The target is a VOC family protein from Actinomycetes: MTRGLHHIGYWVDNLDAAMAQASELLGVGPFTVLEHIDLGDFRFHGESSGDVSGDLNGDVPGEPATLEHTAAFAAWGPVLLELNVVHRIDPPELRAALGVAPGRVSHVAWTTDDLTAENAHMAAAGCPLLTTSVGGAVANWYGGGPLFGHPIEVHQPPEGVRRFWQSLFDAAP

The starting binder is a nanobody (VHH), numbered sequentially along its chain: EVQLVESGGGLVQTGDSLRLSCAASGSDIGDFRVAWFRQAPGKQRELVARVNIDGATDYADFAKVRFTISRDTAKQTVYLQMSSLRPEDTAVYYCAVQEYIFTYWGQGTQVTVSS

The two are predicted to dock like this:
């Protein structure tokens, strides 16, 4: 089964400037801005210590974390472009794990109807779970594994989010 | 669909207390995460406090001791009780309802704290 690319995200330091630059360079737009995206019960699952024993099986629920950010979305042909500015991020290890820096790819993303099954797939592929988000954005972030130098995001989007995604494609010229 | 109207802002002095109210209509706020944000001149809008659907609360560091968020689902109203106000608390305060990835904003109410 092919996992279709849904969107590509970038970290930016100035959202208005980035939207203007993307429109000029790529011809994308209009953008829709989601200010202070709600991640719900957001947890960081990264290793914060040098535990080399390997006894941890990944059943630990993760530590409460913060990624307060604003995103701008626009259709980019058959996929979406997402531009992200970070307002607050805790713990500092999360910033490093996500590779937050202006101009870098923040993630590539696809959707699933079964995030539990996707967790098993990602683990088998060597893409460690980084974050979970429940009750807001229903999505997990994973390390890029051997292929990507940036995270992978997998959404199990509620119907309202699916309609939002479709509205972005419908708005494209 | 959701409409949010903030009230209770005004000019107060350092050390004063103030209670902000947010009247919600068009949806049951018990089904959503609700929050107060603020925006000081020249700054980005920032989270002050949030109430989750289950009633659990989340506060910004500057708010943890001095501010209390609550909601009254029978009255469809969200409150922010602010105590020991300081000049750096001067901002427009926004009520927000958060559903999935979306945040819906009220028009805001001005709080000004004089020294």
């Amino acid at each position: 089964m092919t996992r279709g690319l849904h969107h590509i995200g970038y970290w930016v330091d100035n959202l208005d400037a980035a939207m203007a630059q993307a429109s000029e360079l790529l011809g994308v737009g209009p953008f829709t801005v989601l200010e202070h995206i709600d991640l719900g019960d957001f947890r960081f699952h990264g290793e914060s210590s040098g535990d080399v024993s390997g006894d941890l099986n990944g059943d630990v629920p993760g530590e409460p974390a913060t990624l307060e950010h604003t995103a701008a979305f626009a259709a980019w042909g058959p996929v979406l472009l997402e531009l992200n500015v970070v307002h607050r991020i805790d713990p500092p290890e999360l910033r490093a794990a996500l590779g937050v820096a202006p101009g870098r790819v923040s993630h590539v993303a696809w959707t699933t109807d079964d995030l539990t099954a996707e967790n098993a797939h990602m683990a088998a592929a060597g893409c460690p779970l980084l974050t979970t988000s429940v009750g807001g954005a229903v999505a997990n972030w994973y390390g890029g594994g051997p292929l990507f130098g940036h995270p992978i995001e997998v959404h199990q989007p509620p119907e309202g989010v699916r309609r939002f995604w479709q509205s972005l494609f419908d708005a494209a010229p | 669909e959701v409409q949010l109207v903030e009230s209770g802002g005004g000019l107060v002095q350092t050390g004063d207390s103030l209670r902000l109210s947010c009247a919600a209509s068009g949806s049951d706020i018990g089904d959503f995460r609700v929050a107060w944000f603020r925006q000081a001149p020249g700054k980005q809008r920032e989270l002050v406090a949030r109430v989750n659907i289950d009633g659990a609360t989340d506060y910004a560091d500057f708010a943890k001791v001095r501010f209390t968020i609550s909601r009254d689902t029978a009255k469809q109203t969200v409150y922010l009780q602010m105590s020991s106000l300081r000049p750096e608390d001067t901002a427009v305060y926004y009520c927000a309802v958060q559903e999935y990835i979306f945040t819906y904003w009220g028009q805001g109410t001005q709080v000004t704290v004089s020294s």

The site combines a target stretch from Leu34 to Asp38 with a hydrophobic patch around helix residues Val161 and Phe164. The binder's CDR3 loop covers the patch, while its Arg33, Arg45 and Arg50 form salt bridges with target Asp38, Glu35 and Glu68, respectively. All structures and binding effects here, however plausible, are computed rather than measured. The best design so far is called the baseline.

## Mutant 1

Q: Could Arg33Trp + Phe102Ile + Thr103Leu cost the binder some grip?

A: Yes, the predicted grip loosens greatly, and no reliable pose emerges. Tryptophan cannot replace the salt bridge to target Asp38, leucine lacks threonine's hydroxyl for hydrogen bonding to the target backbone, and isoleucine removes a ring from the patch. Any of these could matter.

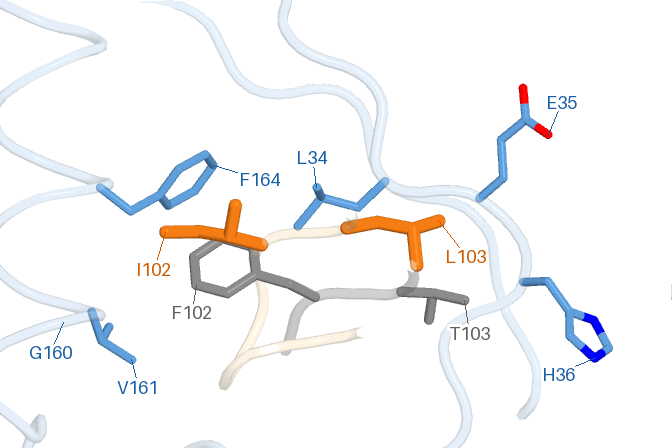
Phe102Ile + Thr103Leu near target Leu34, Glu35 and Phe164, with old side chains gray, new ones orange and target residues blue. Throughout, dashed lines are the polar contacts of just the one model drawn; a bond that most other predictions lack is treated as absent in the text.

## Mutant 2

Q: Is Ile101Ser + Phe102Leu a stronger binder?

A: No, it is predicted to be far weaker, with an uncertain pose. Both original CDR3 residues nestle against target Leu34, Val161 and Phe164. Shrinking both, and making one polar, probably leaves this greasy surface poorly covered.

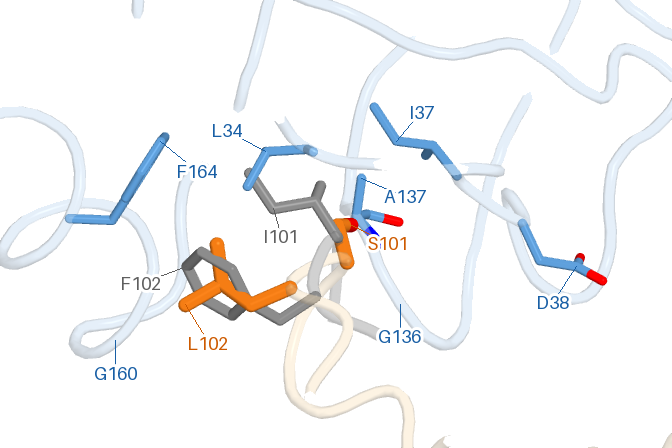
Ile101Ser + Phe102Leu near target Leu34, Ile37 and Phe164.

## Mutant 3

Q: How would Gln98Lys + Tyr100Phe + Phe102Ala change the interaction?

A: It would weaken it sharply in the model, which settles on no pose. Binder Gln98 originally hydrogen-bonds to the backbone of target His36, and Tyr100 rests on target Pro158 and Val161. Losing the Phe102 ring is a plausible cause, though not an isolated one.

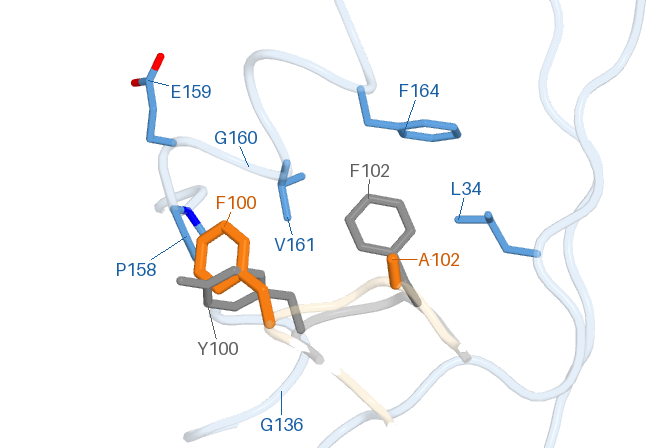
Tyr100Phe + Phe102Ala, overlaid on the baseline's pose, near target Pro158, Val161 and Phe164.

## Mutant 4

Q: Is Asn52Leu + Ile101Leu + Thr103Lys expected to keep, gain or lose binding?

A: It is likely to gain a great deal, and becomes the baseline. Lys103 lies against target His36 and bonds to its backbone, whereas threonine bonded to that of Glu35. Binder Gln98 shifts its backbone partner from target His36 to Asp38. Leu101 keeps target Leu34, Ala137 and Val161 but releases Ile37 and Phe164, while Leu52 in CDR2 grazes Asp38. The rearranged hydrogen bonds may help, but no single change can be credited.

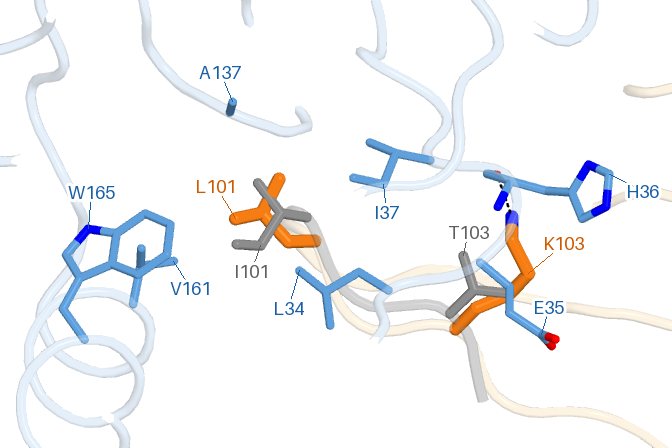
Ile101Leu + Thr103Lys near target Leu34, His36 and Val161.

## Mutant 5

Q: Could Arg33Ser + Phe102Met loosen the binder's hold?

A: Yes, the modelled hold loosens greatly. Ser33 hydrogen-bonds to target Asp38 but gives up arginine's salt bridge and its reach to Gly40 and Gly135. Met102 retains target Phe164 but loses Leu34 and Val161, suggesting that a flexible chain covers the patch less well than a ring.

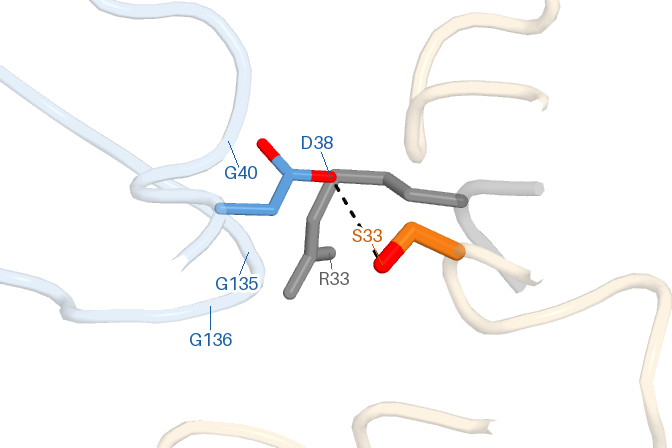
Arg33Ser near target Asp38, Gly40 and Gly135.

## Mutant 6

Q: Does Arg50Leu + Leu101Asn + Lys103Tyr make a stronger binder?

A: No, predicted binding is much weaker, without a dependable pose. Arg50 in CDR2 now pairs with target Asp38, which leucine cannot do. Asparagine brings a polar amide to the hydrophobic patch, and tyrosine replaces the lysine that holds target His36.

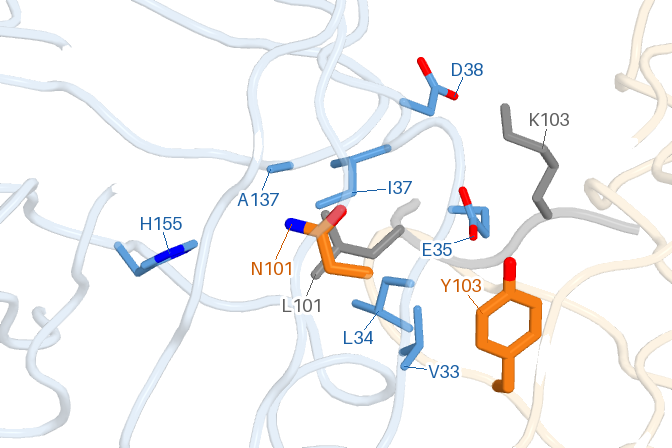
Leu101Asn + Lys103Tyr near target Leu34, Glu35 and Ala137.

## Mutant 7

Q: How would Arg33Ala + Arg50Gln + Ile53Tyr affect the interaction?

A: It would weaken it severely in the prediction, leaving the pose unresolved. Both arginines that pair with target Asp38 disappear, probably leaving its charge poorly compensated. Binder Ile53 has no lasting contact to lose.

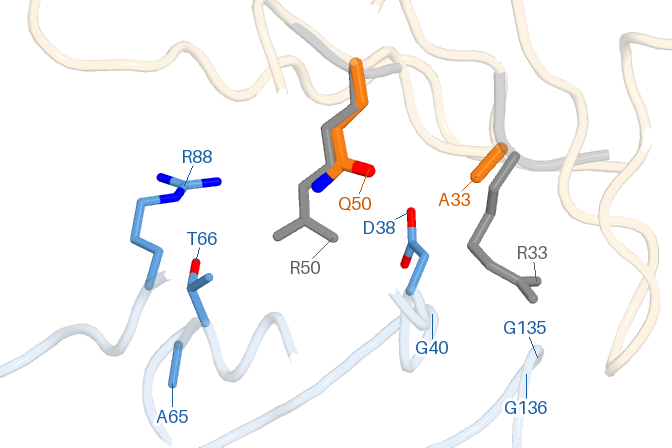
Arg33Ala + Arg50Gln, overlaid on the baseline's pose, near target Asp38, Gly40 and Gly135.

## Mutant 8

Q: Should Phe32Leu + Arg33Ile keep, gain or lose binding?

A: It is predicted to gain, and both CDR1 changes join the baseline. Ile33 leans on target Asp38 without a salt bridge, and position 32 stays off the target. Binder Arg50 gains a bond to the backbone of target Gly40 and escapes the like charge of Arg88, while binder Leu52 settles onto Gly40 and Asp41. This may outweigh the losses, which include the binder Arg45 bond to target His36 and the binder Asp58 bridge to target Arg88.

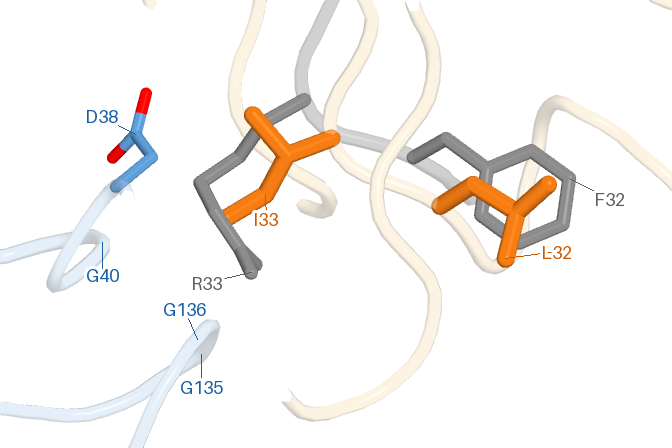
Phe32Leu + Arg33Ile near target Asp38, Gly40 and Gly135.

## Mutant 9

Q: Could Val34Asn + Asp58Val + Tyr100Ser cost some grip?

A: No, the predicted grip tightens, and this becomes the baseline. Binder Asn34, like valine, makes no steady contact. Val58 newly brushes target Thr66 and Arg88, and Ser100 only skims Pro158 and Val161, where tyrosine rested. Binder Phe102 gains contact with target Val161, but these modest shifts do not clearly explain the improvement.

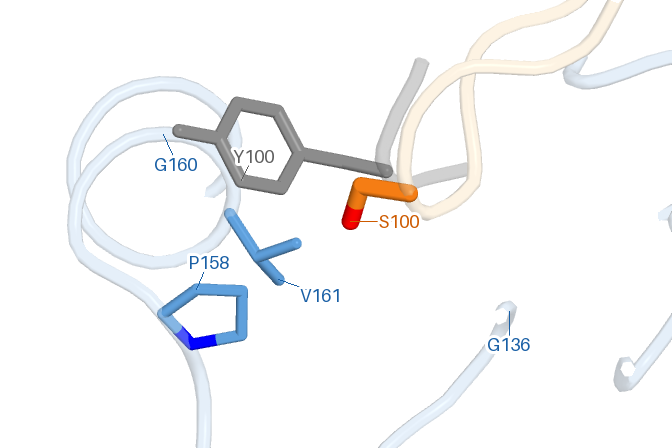
Tyr100Ser near target Gly136, Pro158 and Val161.

## Mutant 10

Q: Is Leu52Arg + Val58Ala + Lys103Arg a stronger binder?

A: No, it is computed to be far weaker. Arg52 bridges to target Asp38 but abandons leucine's packing on Gly40 and Asp41. Ala58 loses touch, and Arg103 keeps only the backbone bond to target His36. Binder Arg50 and Trp105 lose hydrogen bonds to target Gly40 and Glu35, so the new bridge apparently cannot compensate.

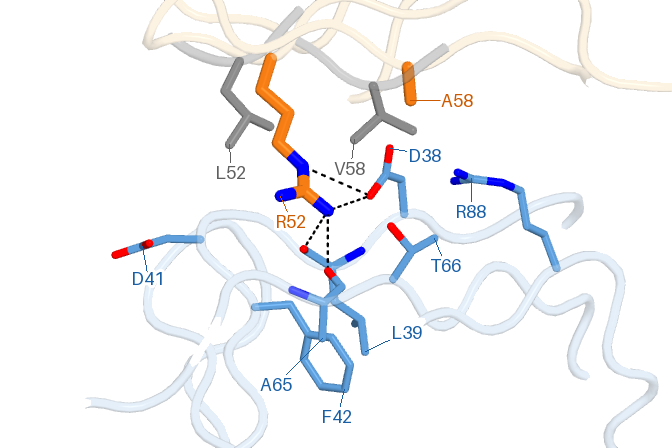
Leu52Arg + Val58Ala near target Asp38, Asp41 and Arg88.

## Mutant 11

Q: How would Leu52Asn + Ser100Asp + Leu101Ile change the interaction?

A: It would weaken the modelled interaction greatly. Asp100 presses a charge against nonpolar target Pro158 and Val161, and Asn52 scarcely reaches Gly40 and Asp41. Binder Arg50 and Trp105 again lose their hydrogen bonds. These costs may outweigh Ile101 reaching target Phe164 and Lys103 pairing with Asp38.

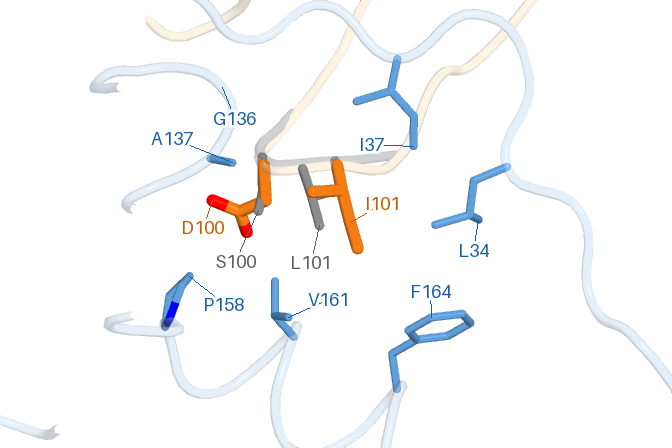
Ser100Asp + Leu101Ile near target Pro158, Val161 and Phe164.

## Mutant 12

Q: Is Gln98Arg + Phe102Tyr + Lys103Phe expected to keep, gain or lose binding?

A: It is likely to lose heavily, and no trustworthy pose appears. Binder Gln98 and Lys103 bond to the target backbone at Asp38 and His36. Arginine may be too long for the first role, phenylalanine's ring cannot fill the second, and Tyr102 brings a hydroxyl to the hydrophobic patch.

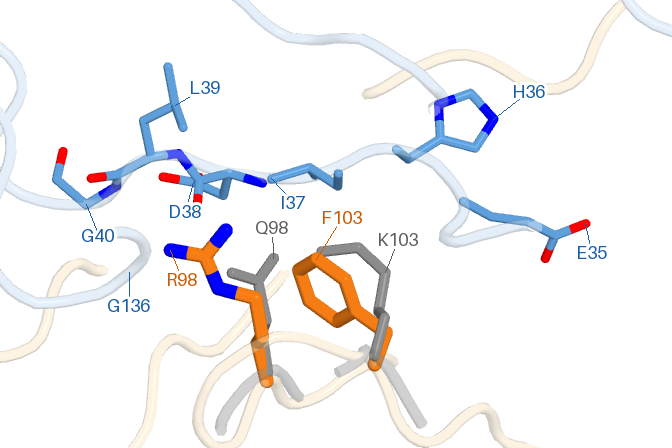
Gln98Arg + Lys103Phe, overlaid on the baseline's pose, near target His36 and Asp38.

## Mutant 13

Q: Could Val58Leu + Ser100Asp + Leu101Ile loosen the grip?

A: Yes, the predicted grip loosens greatly. Leu58 loses valine's light contacts, and Ile101 trades target Ala137 for Ile37 and Trp165. Asp100 hydrogen-bonds to target His155 but again sits against Pro158 and Val161. Burying its charge may be costly, although the contacts alone do not explain so large a drop.

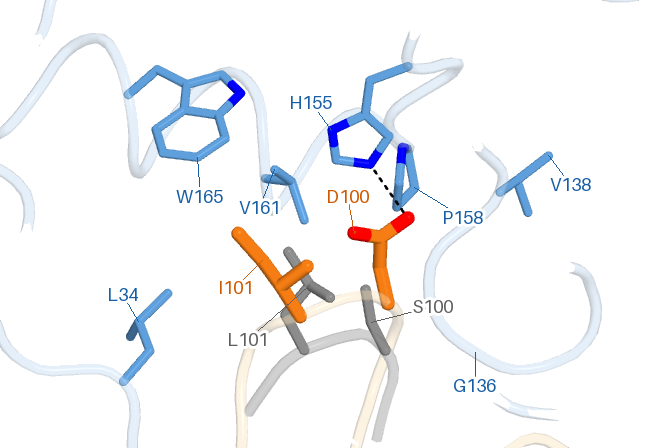
Ser100Asp + Leu101Ile near target His155, Val161 and Trp165.

## Mutant 14

Q: Does Arg50Lys + Gln98Leu + Lys103Thr bind more strongly?

A: No, predicted binding is far weaker and the pose uncertain. All three original side chains hydrogen-bond to the target backbone, at Gly40, Asp38 and His36. Lys50 keeps the charge but may not make arginine's bridge and bond together, Leu98 has no polar tip, and Thr103 has less reach.

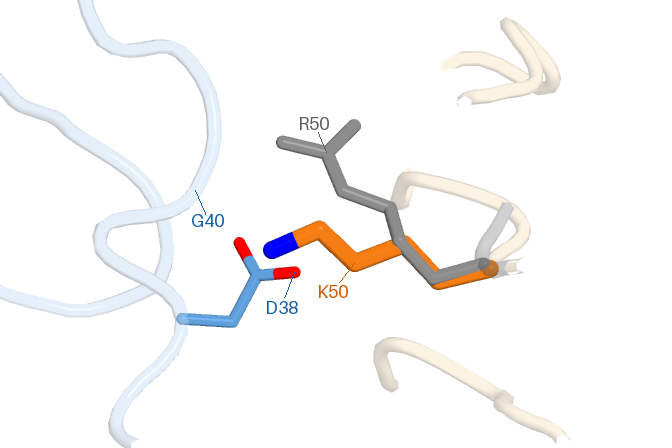
Arg50Lys, overlaid on the baseline's pose, near target Asp38 and Gly40.

## Mutant 15

Q: How would Val58Ile + Tyr59Asn + Leu101Ile affect the interaction?

A: It would weaken it greatly in the model. Ile58 loses touch, and Asn59 lacks the backbone hydrogen bond that Tyr59 makes with target Arg88. Ile101 adds target Phe164, but binder Ile33 leaves Asp38, and binder Arg50 and Leu52 leave Gly40, suggesting that this edge of the interface loosens.

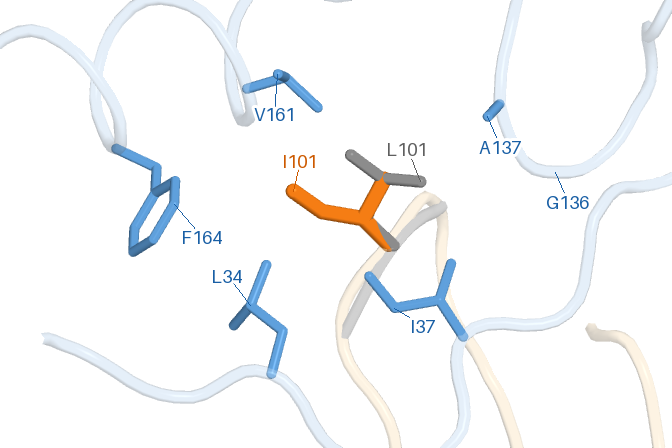
Leu101Ile near target Leu34, Val161 and Phe164.

## Mutant 16

Q: Should Ala56Ser + Ser100Phe + Leu101Ile keep, gain or lose binding?

A: It is expected to lose a great deal, with no settled pose. Binder Ala56 has no steady contact, so suspicion falls on the CDR3 changes beside target Val161. Yet the starting design accommodates a ring at 100 alongside Ile101, so the cause is unclear.

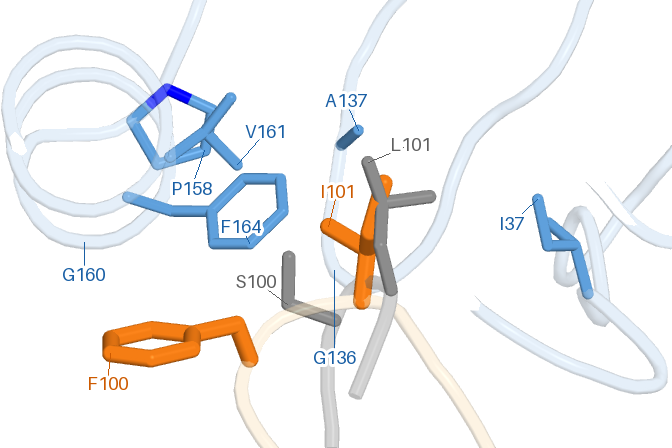
Ser100Phe + Leu101Ile near target Pro158, Val161 and Phe164.

## Mutant 17

Q: Could Ile33His + Leu52Arg + Ser100Thr cost the binder some grip?

A: Yes, the computed grip loosens greatly, and no convincing pose forms. Polar side chains replace the aliphatic ones lying on target Asp38, Gly40 and Asp41, possibly spoiling their fit. Thr100 adds a methyl where serine only skims the target.

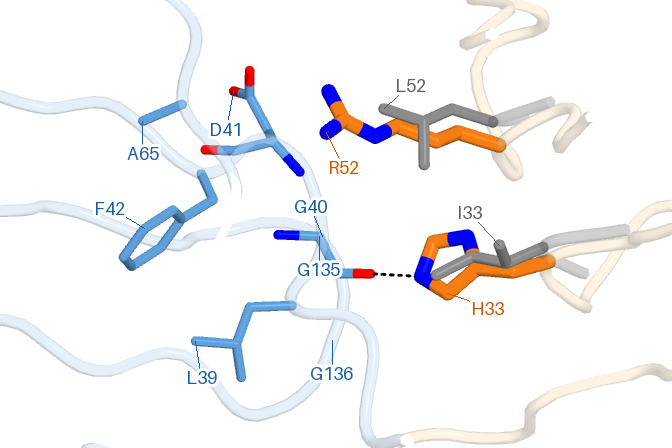
Ile33His + Leu52Arg near target Gly40, Asp41 and Gly135.

## What the target wants

The best design is mutant 9, which carries the changes of mutants 4 and 8 and is predicted to bind far better than the start: EVQLVESGGGLVQTGDSLRLSCAASGSDIGDLINAWFRQAPGKQRELVARVLIDGATVYADFAKVRFTISRDTAKQTVYLQMSSLRPEDTAVYYCAVQESLFKYWGQGTQVTVSS

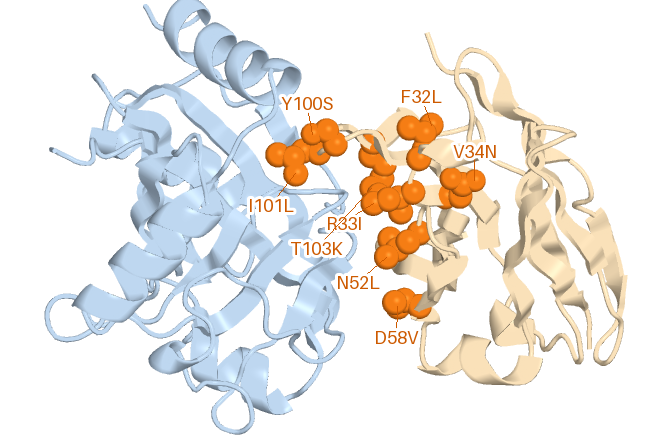
The whole final complex, with the target pale blue, the binder pale orange and side chains that differ from the start as orange spheres.

Changes always come in groups, so each preference is an inference. The predictions favor binder Leu101 and Phe102 on the hydrophobic patch of target Leu34, Val161 and Phe164, with a small, neutral serine at 100. They favor long polar side chains, Arg50, Gln98 and Lys103, bonding to the target backbone at Gly40, Asp38 and His36, with Arg50 also balancing the charge of Asp38. Aliphatic Ile33 and Leu52 pack along the same loop, and Val58 lightly touches target Thr66 and Arg88. Binder Tyr59 bonds to Arg88, while framework Phe37 and Trp105 support target His36.

The predictions argue against replacing Phe102 or the three polar anchors, even conservatively, and against polar residues at 52 or 101, aspartate at 100 and a return to Ile101. Extra salt bridges to target Asp38 do not appear to repay lost packing and hydrogen bonds.